# Designing a minibinder for an Olsenella PPC domain protein

The target is a PPC domain-containing DNA-binding protein from Olsenella.

Target sequence: MRCFESPAGGRVMVVRLNRGDLLRESIEQAIAEHNISDGCLACGYGTLDNCTLHMINTIEEFPAREDFVSWKGYPLELVSMTGVIADGVPHIHAVVSDKGKATGGHLEYGCSVIYLAEIVIYEHAGMSLTRESSDWGPLELVERQG

Starting binder sequence: GRLRVEVRRLPEIVVISAPLGQPMLERLAREAGVSVAEMERRVQAEFARLADILFARGPDEPDSEVFDLEF

Folding the sequences together gives this model.
């Protein structure tokens, strides 16, 4: 277990997306344009008509299998988003639903907003994290050198 | 390098199953001479293309197919 502490509070950013905006791509653009290096997606919700999420489908160590689940031209509620921004790169999971079920997973590109989406980002000022390859597969969260 | 994927059409969704972990992405990127980030973009583009193929199929066409992808 590793812990990282931010010495100071940062900005709060609200990202409003409209019909036709691409969810992950727009969030990444907002992060880059506002020069956010470290932070979190505090919440996010909206409606989508195209979506792709991925999730693990095995618990074995070698090699992991993953499913990439896509909806195309289909009404979805974006119920939640969570994520950590390190070194300007967000790692985001989301939950989408229709009236029958909810599905969660890692947020991929190509998810399009049909009516609206609104996302809140908290900046962690003074924090300097990045992700590096590890010996056991998943990227590690580490402090940037410098 | 090669990646074998299974693509299945279900009611309302398409599912792509692949052994696409960090070691596989690193291998594909190394063999193609590109960054891991660039390889991830290429794989995602191919997965989107395959999903569109199965979304477009009629009710009398197969609901699944295995593809061998080259990167």

All structures here are computed, and every binding outcome is a prediction drawn from them rather than a measurement.

## The paired strands

I16V in the binder is predicted to strengthen binding. Position 16 lies in the binder's second strand, and with either residue its backbone hydrogen-bonds to that of target F68. Valine is smaller but still β-branched and suited to a strand, though the unchanged contact does not explain the gain. This variant becomes the parent.

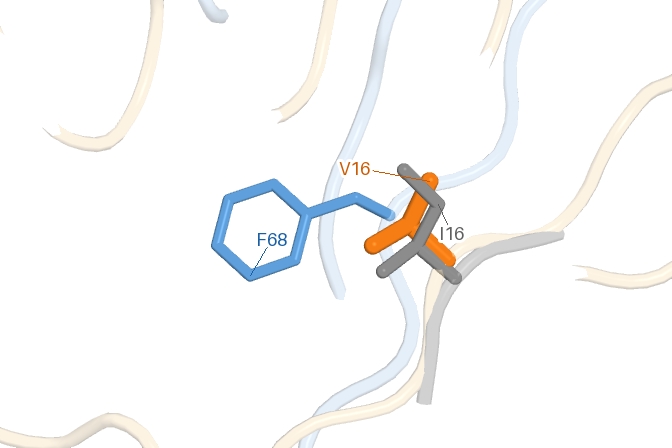
I16V beside target F68, with the old side chain gray, the new one orange and target residues blue. These views use one predicted model apiece and draw its polar contacts as dashes; the text goes by what most predictions agree on, which may be fewer bonds.

According to the prediction, the variant with R8K and V14Q binds far worse than the parent. R8, in the first strand, grazes target D67, while V14 pairs its backbone with target S70. The variant has no reliable placement on the target. Glutamine favors strands less than valine and may loosen the pairing, but neither change is tested alone.

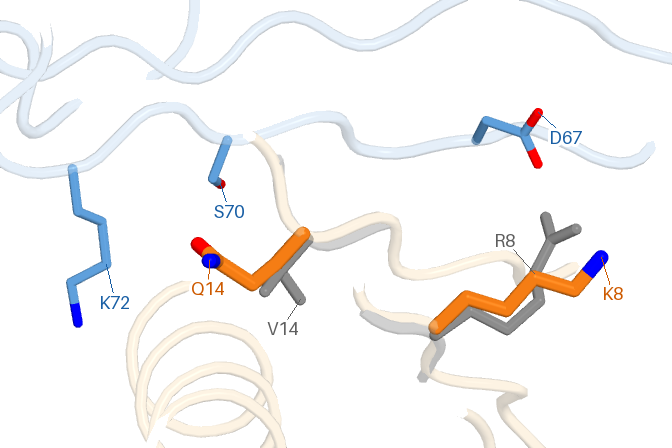
V14Q and R8K with target D67, S70 and K72.

## The second helix

When A51Y is introduced, predicted binding declines sharply. A51, in the binder's second helix, only brushes target S70, whereas tyrosine packs against target S70 and T52. Binder P23 also gains contact with target G137. More contact need not help: the ring may be too bulky for the space beneath this helix.

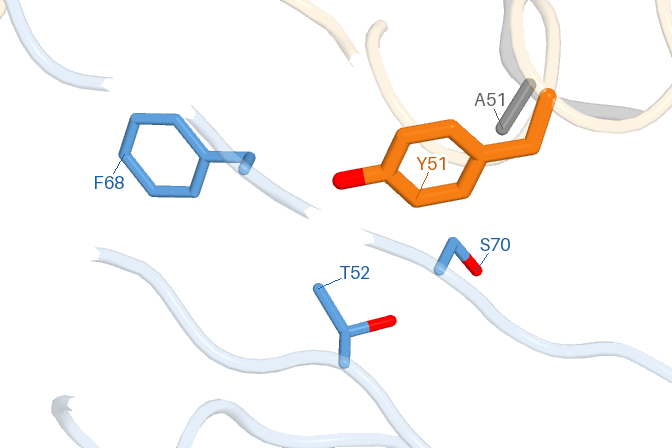
A51Y with target T52, F68 and S70.

Following D52I, the target is expected to be bound far more weakly. Binder D52 forms a salt bridge with target K72, and with isoleucine the complex cannot be modelled with confidence. A hydrocarbon side chain cannot balance the lysine's charge, which plausibly accounts for the loss.

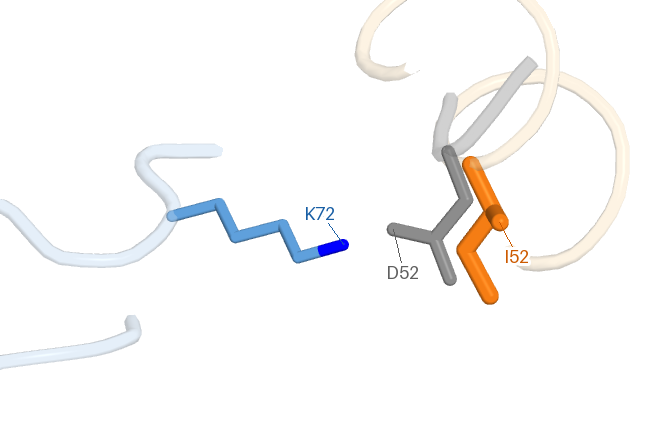
D52I near target K72.

## The loops and neighboring helices

For the variant with E12N and Q44N, the modelled interface binds better. In the loop before the second strand, N12 rests against target Y74 as E12 did, but without a negative charge. In the second helix, the shorter N44 keeps glutamine's packing on target Y109 but lacks its hydrogen bond to target E108 in this model. Binder I13 also loses contact with target S70. The contacts give no clear reason for the gain. Both changes pass into the parent.

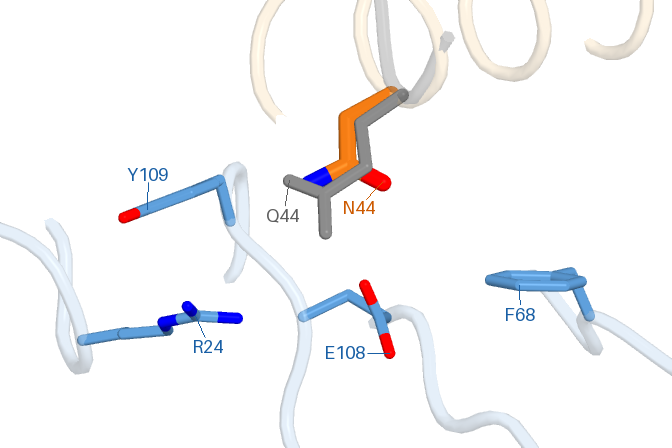
Q44N with target R24, F68, E108 and Y109.

The predicted outcome of N12Y with I13V is a greatly destabilized complex. In the parent, N12 lies against target Y74, and I13 covers target V69 and W71. No dependable arrangement emerges for the variant. Tyrosine may crowd the loop or displace an asparagine that suits its turn, but the two changes cannot be separated.

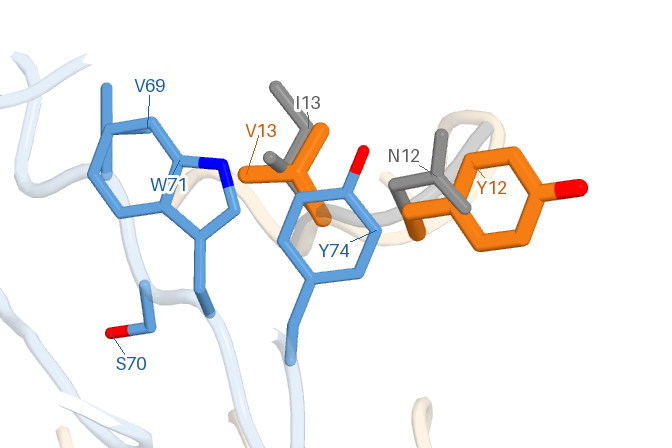
I13V and N12Y with target V69, S70, W71 and Y74.

N12S with R41L greatly weakens predicted binding. Serine keeps the contact with target Y74. In the second helix, L41 packs on target Y109, which arginine only skimmed, while binder N44 loses its packing on that ring. Leucine may disturb how the helix sits, or serine may suit the loop less well.

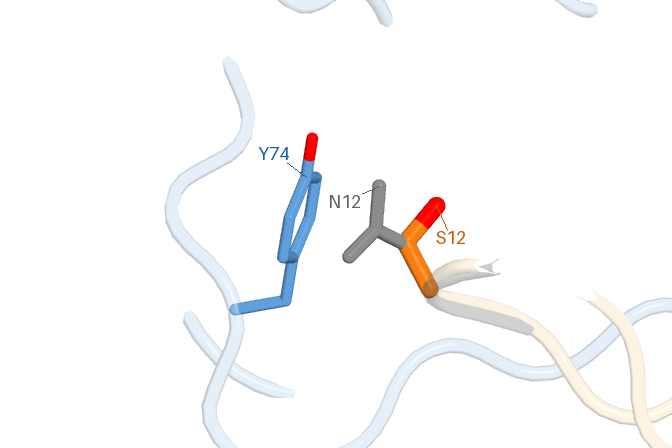
N12S beside target Y74.

The variant combining R8Q, P19N and M24H is predicted to bind better than the parent. Q8 gives up the salt bridge that R8 makes with target D67 in the parent. Just past the second strand, N19 hydrogen-bonds to target R65, which proline scarcely reached. In the first helix, H24 packs on target P63, where methionine had no lasting contact.

Target R65 also gains a salt bridge with binder E6 and a hydrogen bond with the backbone of binder S17, while binder R41 settles against target Y109. Better engagement of the target's P63–R65 loop may explain the gain, though no single change can take the credit. All three are carried forward.

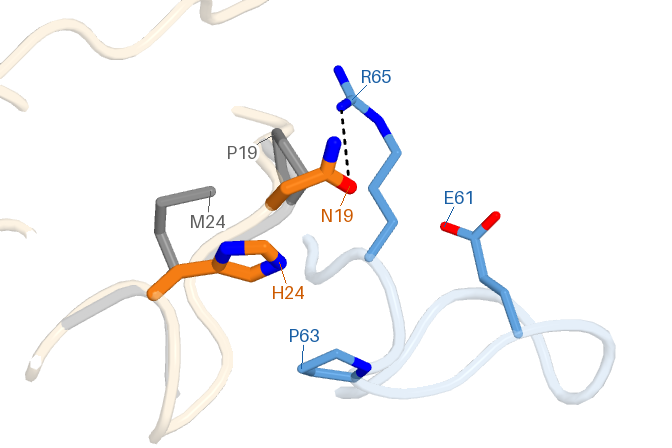
P19N and M24H with target E61, P63 and R65.

## Along the second strand and its flanks

When I13S, A18V and L54F are introduced, predicted binding holds about steady. S13 keeps contact with target W71 but loses target V69. V18 retains alanine's backbone bond to target E66 and adds packing on target F68, while position 54 stays off the interface. Binder N12 and N19 gain hydrogen bonds to target Y74 and E61, but binder L20, R41 and N44 lose contacts. These shifts may cancel, and the parent is retained.

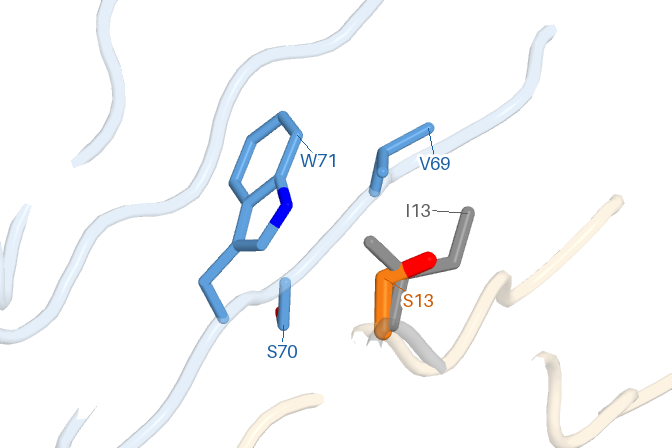
I13S with target V69, S70 and W71.

Following I13S and E31D, the target is expected to be bound about as well as by the parent. Serine again leaves target V69, and position 31, in the first helix, has no stable target contact with either acid. Binder N12 gains a hydrogen bond to target Y74, while binder R41 and N44 slip off target Y109. Neither change is kept.

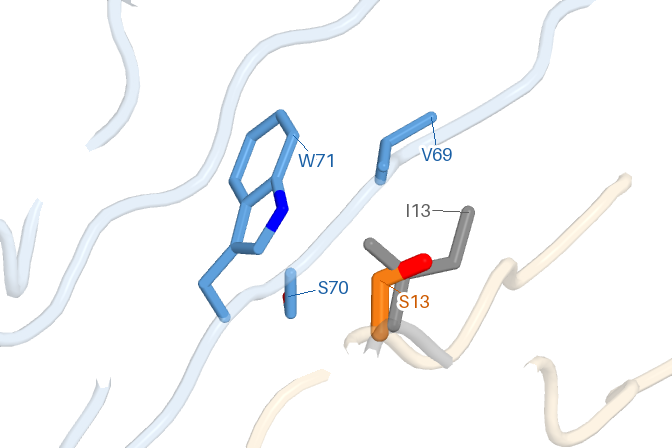
I13S near target V69, S70 and W71.

For the variant with N12G, E26D and R41A, the computed interface binds far worse. G12 leaves target Y74 and only grazes target S70 and W71. D26, in the first helix, loses glutamate's hydrogen bond to target S133, and A41 no longer reaches target Y109. Binder E40 also loses its salt bridge to target R24, and binder N44 its hydrogen bond to target E108. Every change shortens a side chain, so lost reach is a plausible shared cause.

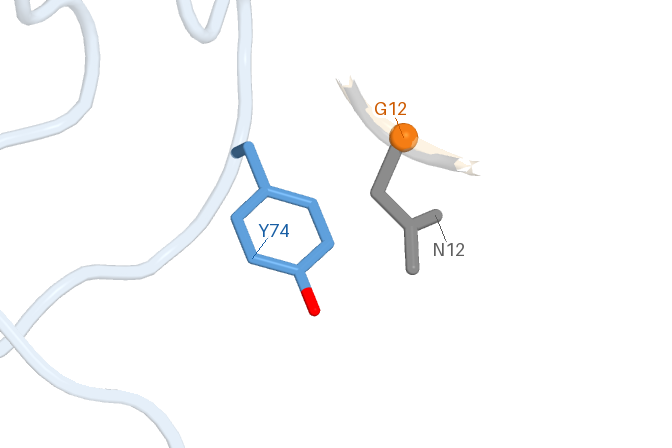
N12G beside target Y74.

I13S with A18V leaves the predicted stability of the complex essentially unchanged. S13 gives up target V69, V18 adds packing on target F68, and binder N12 hydrogen-bonds to target Y74. The result is the same with or without L54F, suggesting that position 54 matters little here. The parent stays.

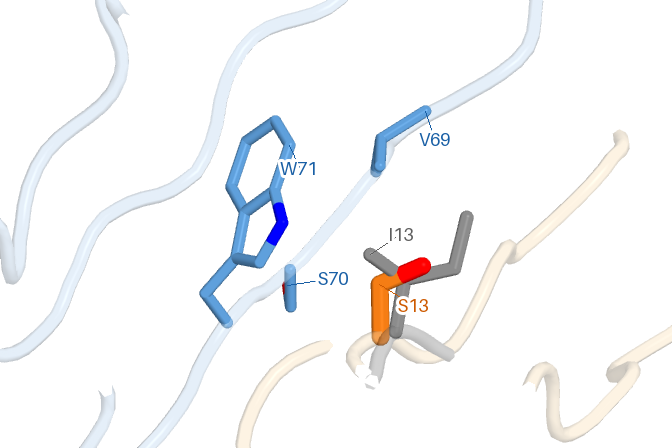
I13S alongside target V69, S70 and W71.

R41E with D52E is predicted to weaken binding greatly. E52 preserves aspartate's packing and salt bridge with target K72, but E41 loses target Y109. Binder S17 and N19 lose their hydrogen bonds to target R65, and binder L20 leaves target F68. Reversing the charge near target E108 may be unfavorable, although the longer acid at 52 could also shift the binder.

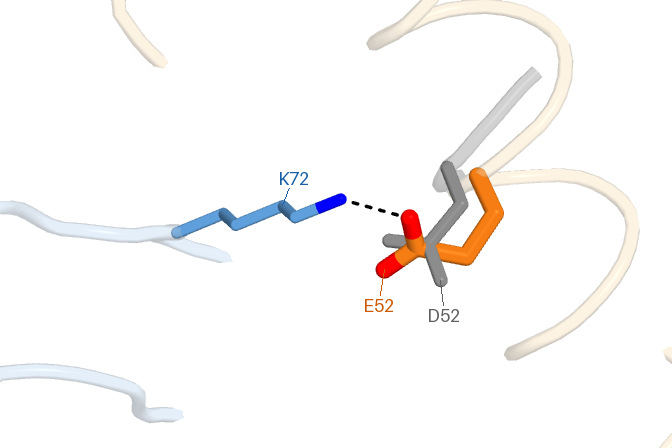
D52E beside target K72.

According to the prediction, the variant with A18V and R42L binds about as well as the parent. V18 again adds packing on target F68, while position 42, in the second helix, has no settled target contact before or after. Binder E6, S17 and N19 lose their polar links to target R65, though N19 now packs on it and hydrogen-bonds to the backbone of target P63. The rearrangement brings no evident advantage and is not kept.

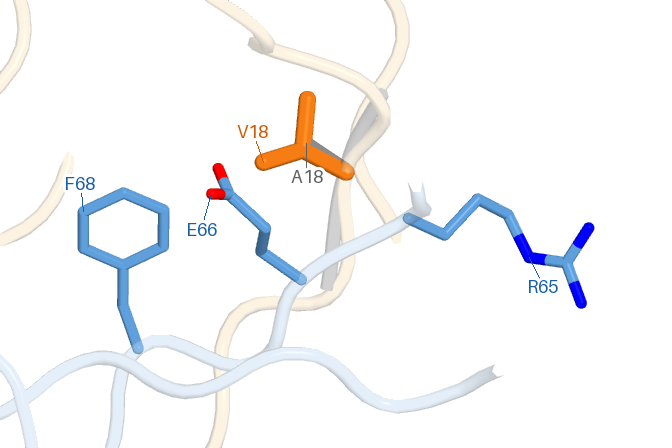
A18V with target R65, E66 and F68.

When S17R and N44H are introduced, predicted binding declines. R17 forms a salt bridge with target D67, replacing serine's hydrogen bonds to target D67 and R65. H44 keeps the bond to target E108 but trades target Y109 for packing on target F68. Binder N19 loses its bond to target R65, L20 leaves target F68, and E40 parts from target R24. The larger side chains may disrupt more than they add.

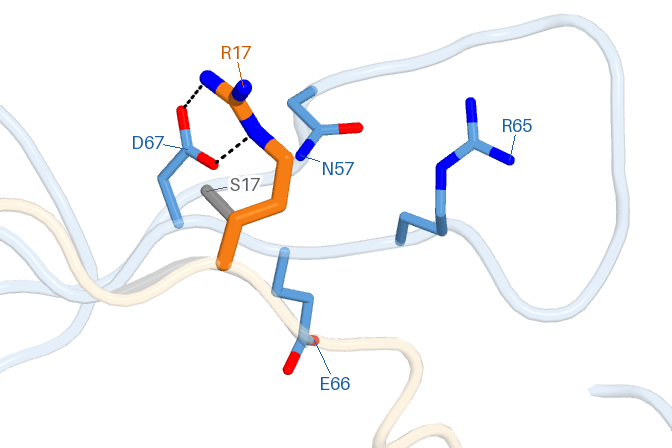
S17R with target N57, R65, E66 and D67.

Following I13S alone, the target is expected to be bound about as well as by the parent. Serine keeps target W71 and loses target V69. Binder N12 gains its hydrogen bond to target Y74, while binder R41 and N44 release target Y109. A large hydrophobic side chain therefore seems dispensable at 13, but the parent remains in place.

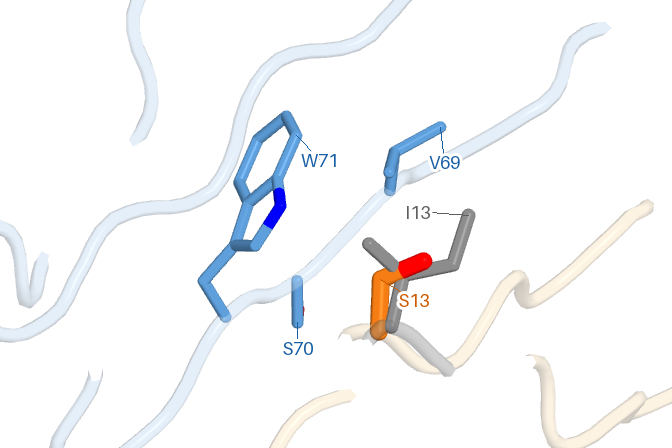
I13S next to target V69, S70 and W71.

## The whole interface

The best design carries R8Q, E12N, I16V, P19N, M24H and Q44N. It is predicted to bind far better than the starting design, with a confidently modelled interface.

Final binder sequence: GRLRVEVQRLPNIVVVSANLGQPHLERLAREAGVSVAEMERRVNAEFARLADILFARGPDEPDSEVFDLEF

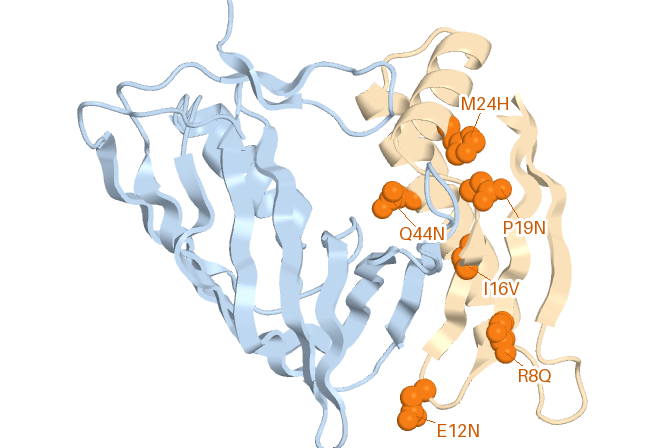
The final complex, with the target pale blue, the binder pale orange and side chains that differ from the start as orange spheres.

The predictions favor a binder strand whose positions 14, 16 and 18 pair with the backbone of target S70, F68 and E66, with valine at 14 and 16 and a small polar residue at 17. Binder L20 and F47 supply hydrophobic cover for target F68, and F55 packs along target S70–K72. Around this core, the favored design has an acid at 52 for target K72, N19 and H24 against the target's P63–R65 loop, N12 beside target Y74, and R41 and N44 near target E108 and Y109.

Binder positions 13 and 18 tolerate serine and valine, respectively. The clearest things to avoid are a bulky ring at 51 and a hydrophobic replacement for D52. Every variant replacing N12 or R41 is also predicted to bind far worse, although each carries other changes that may share the blame.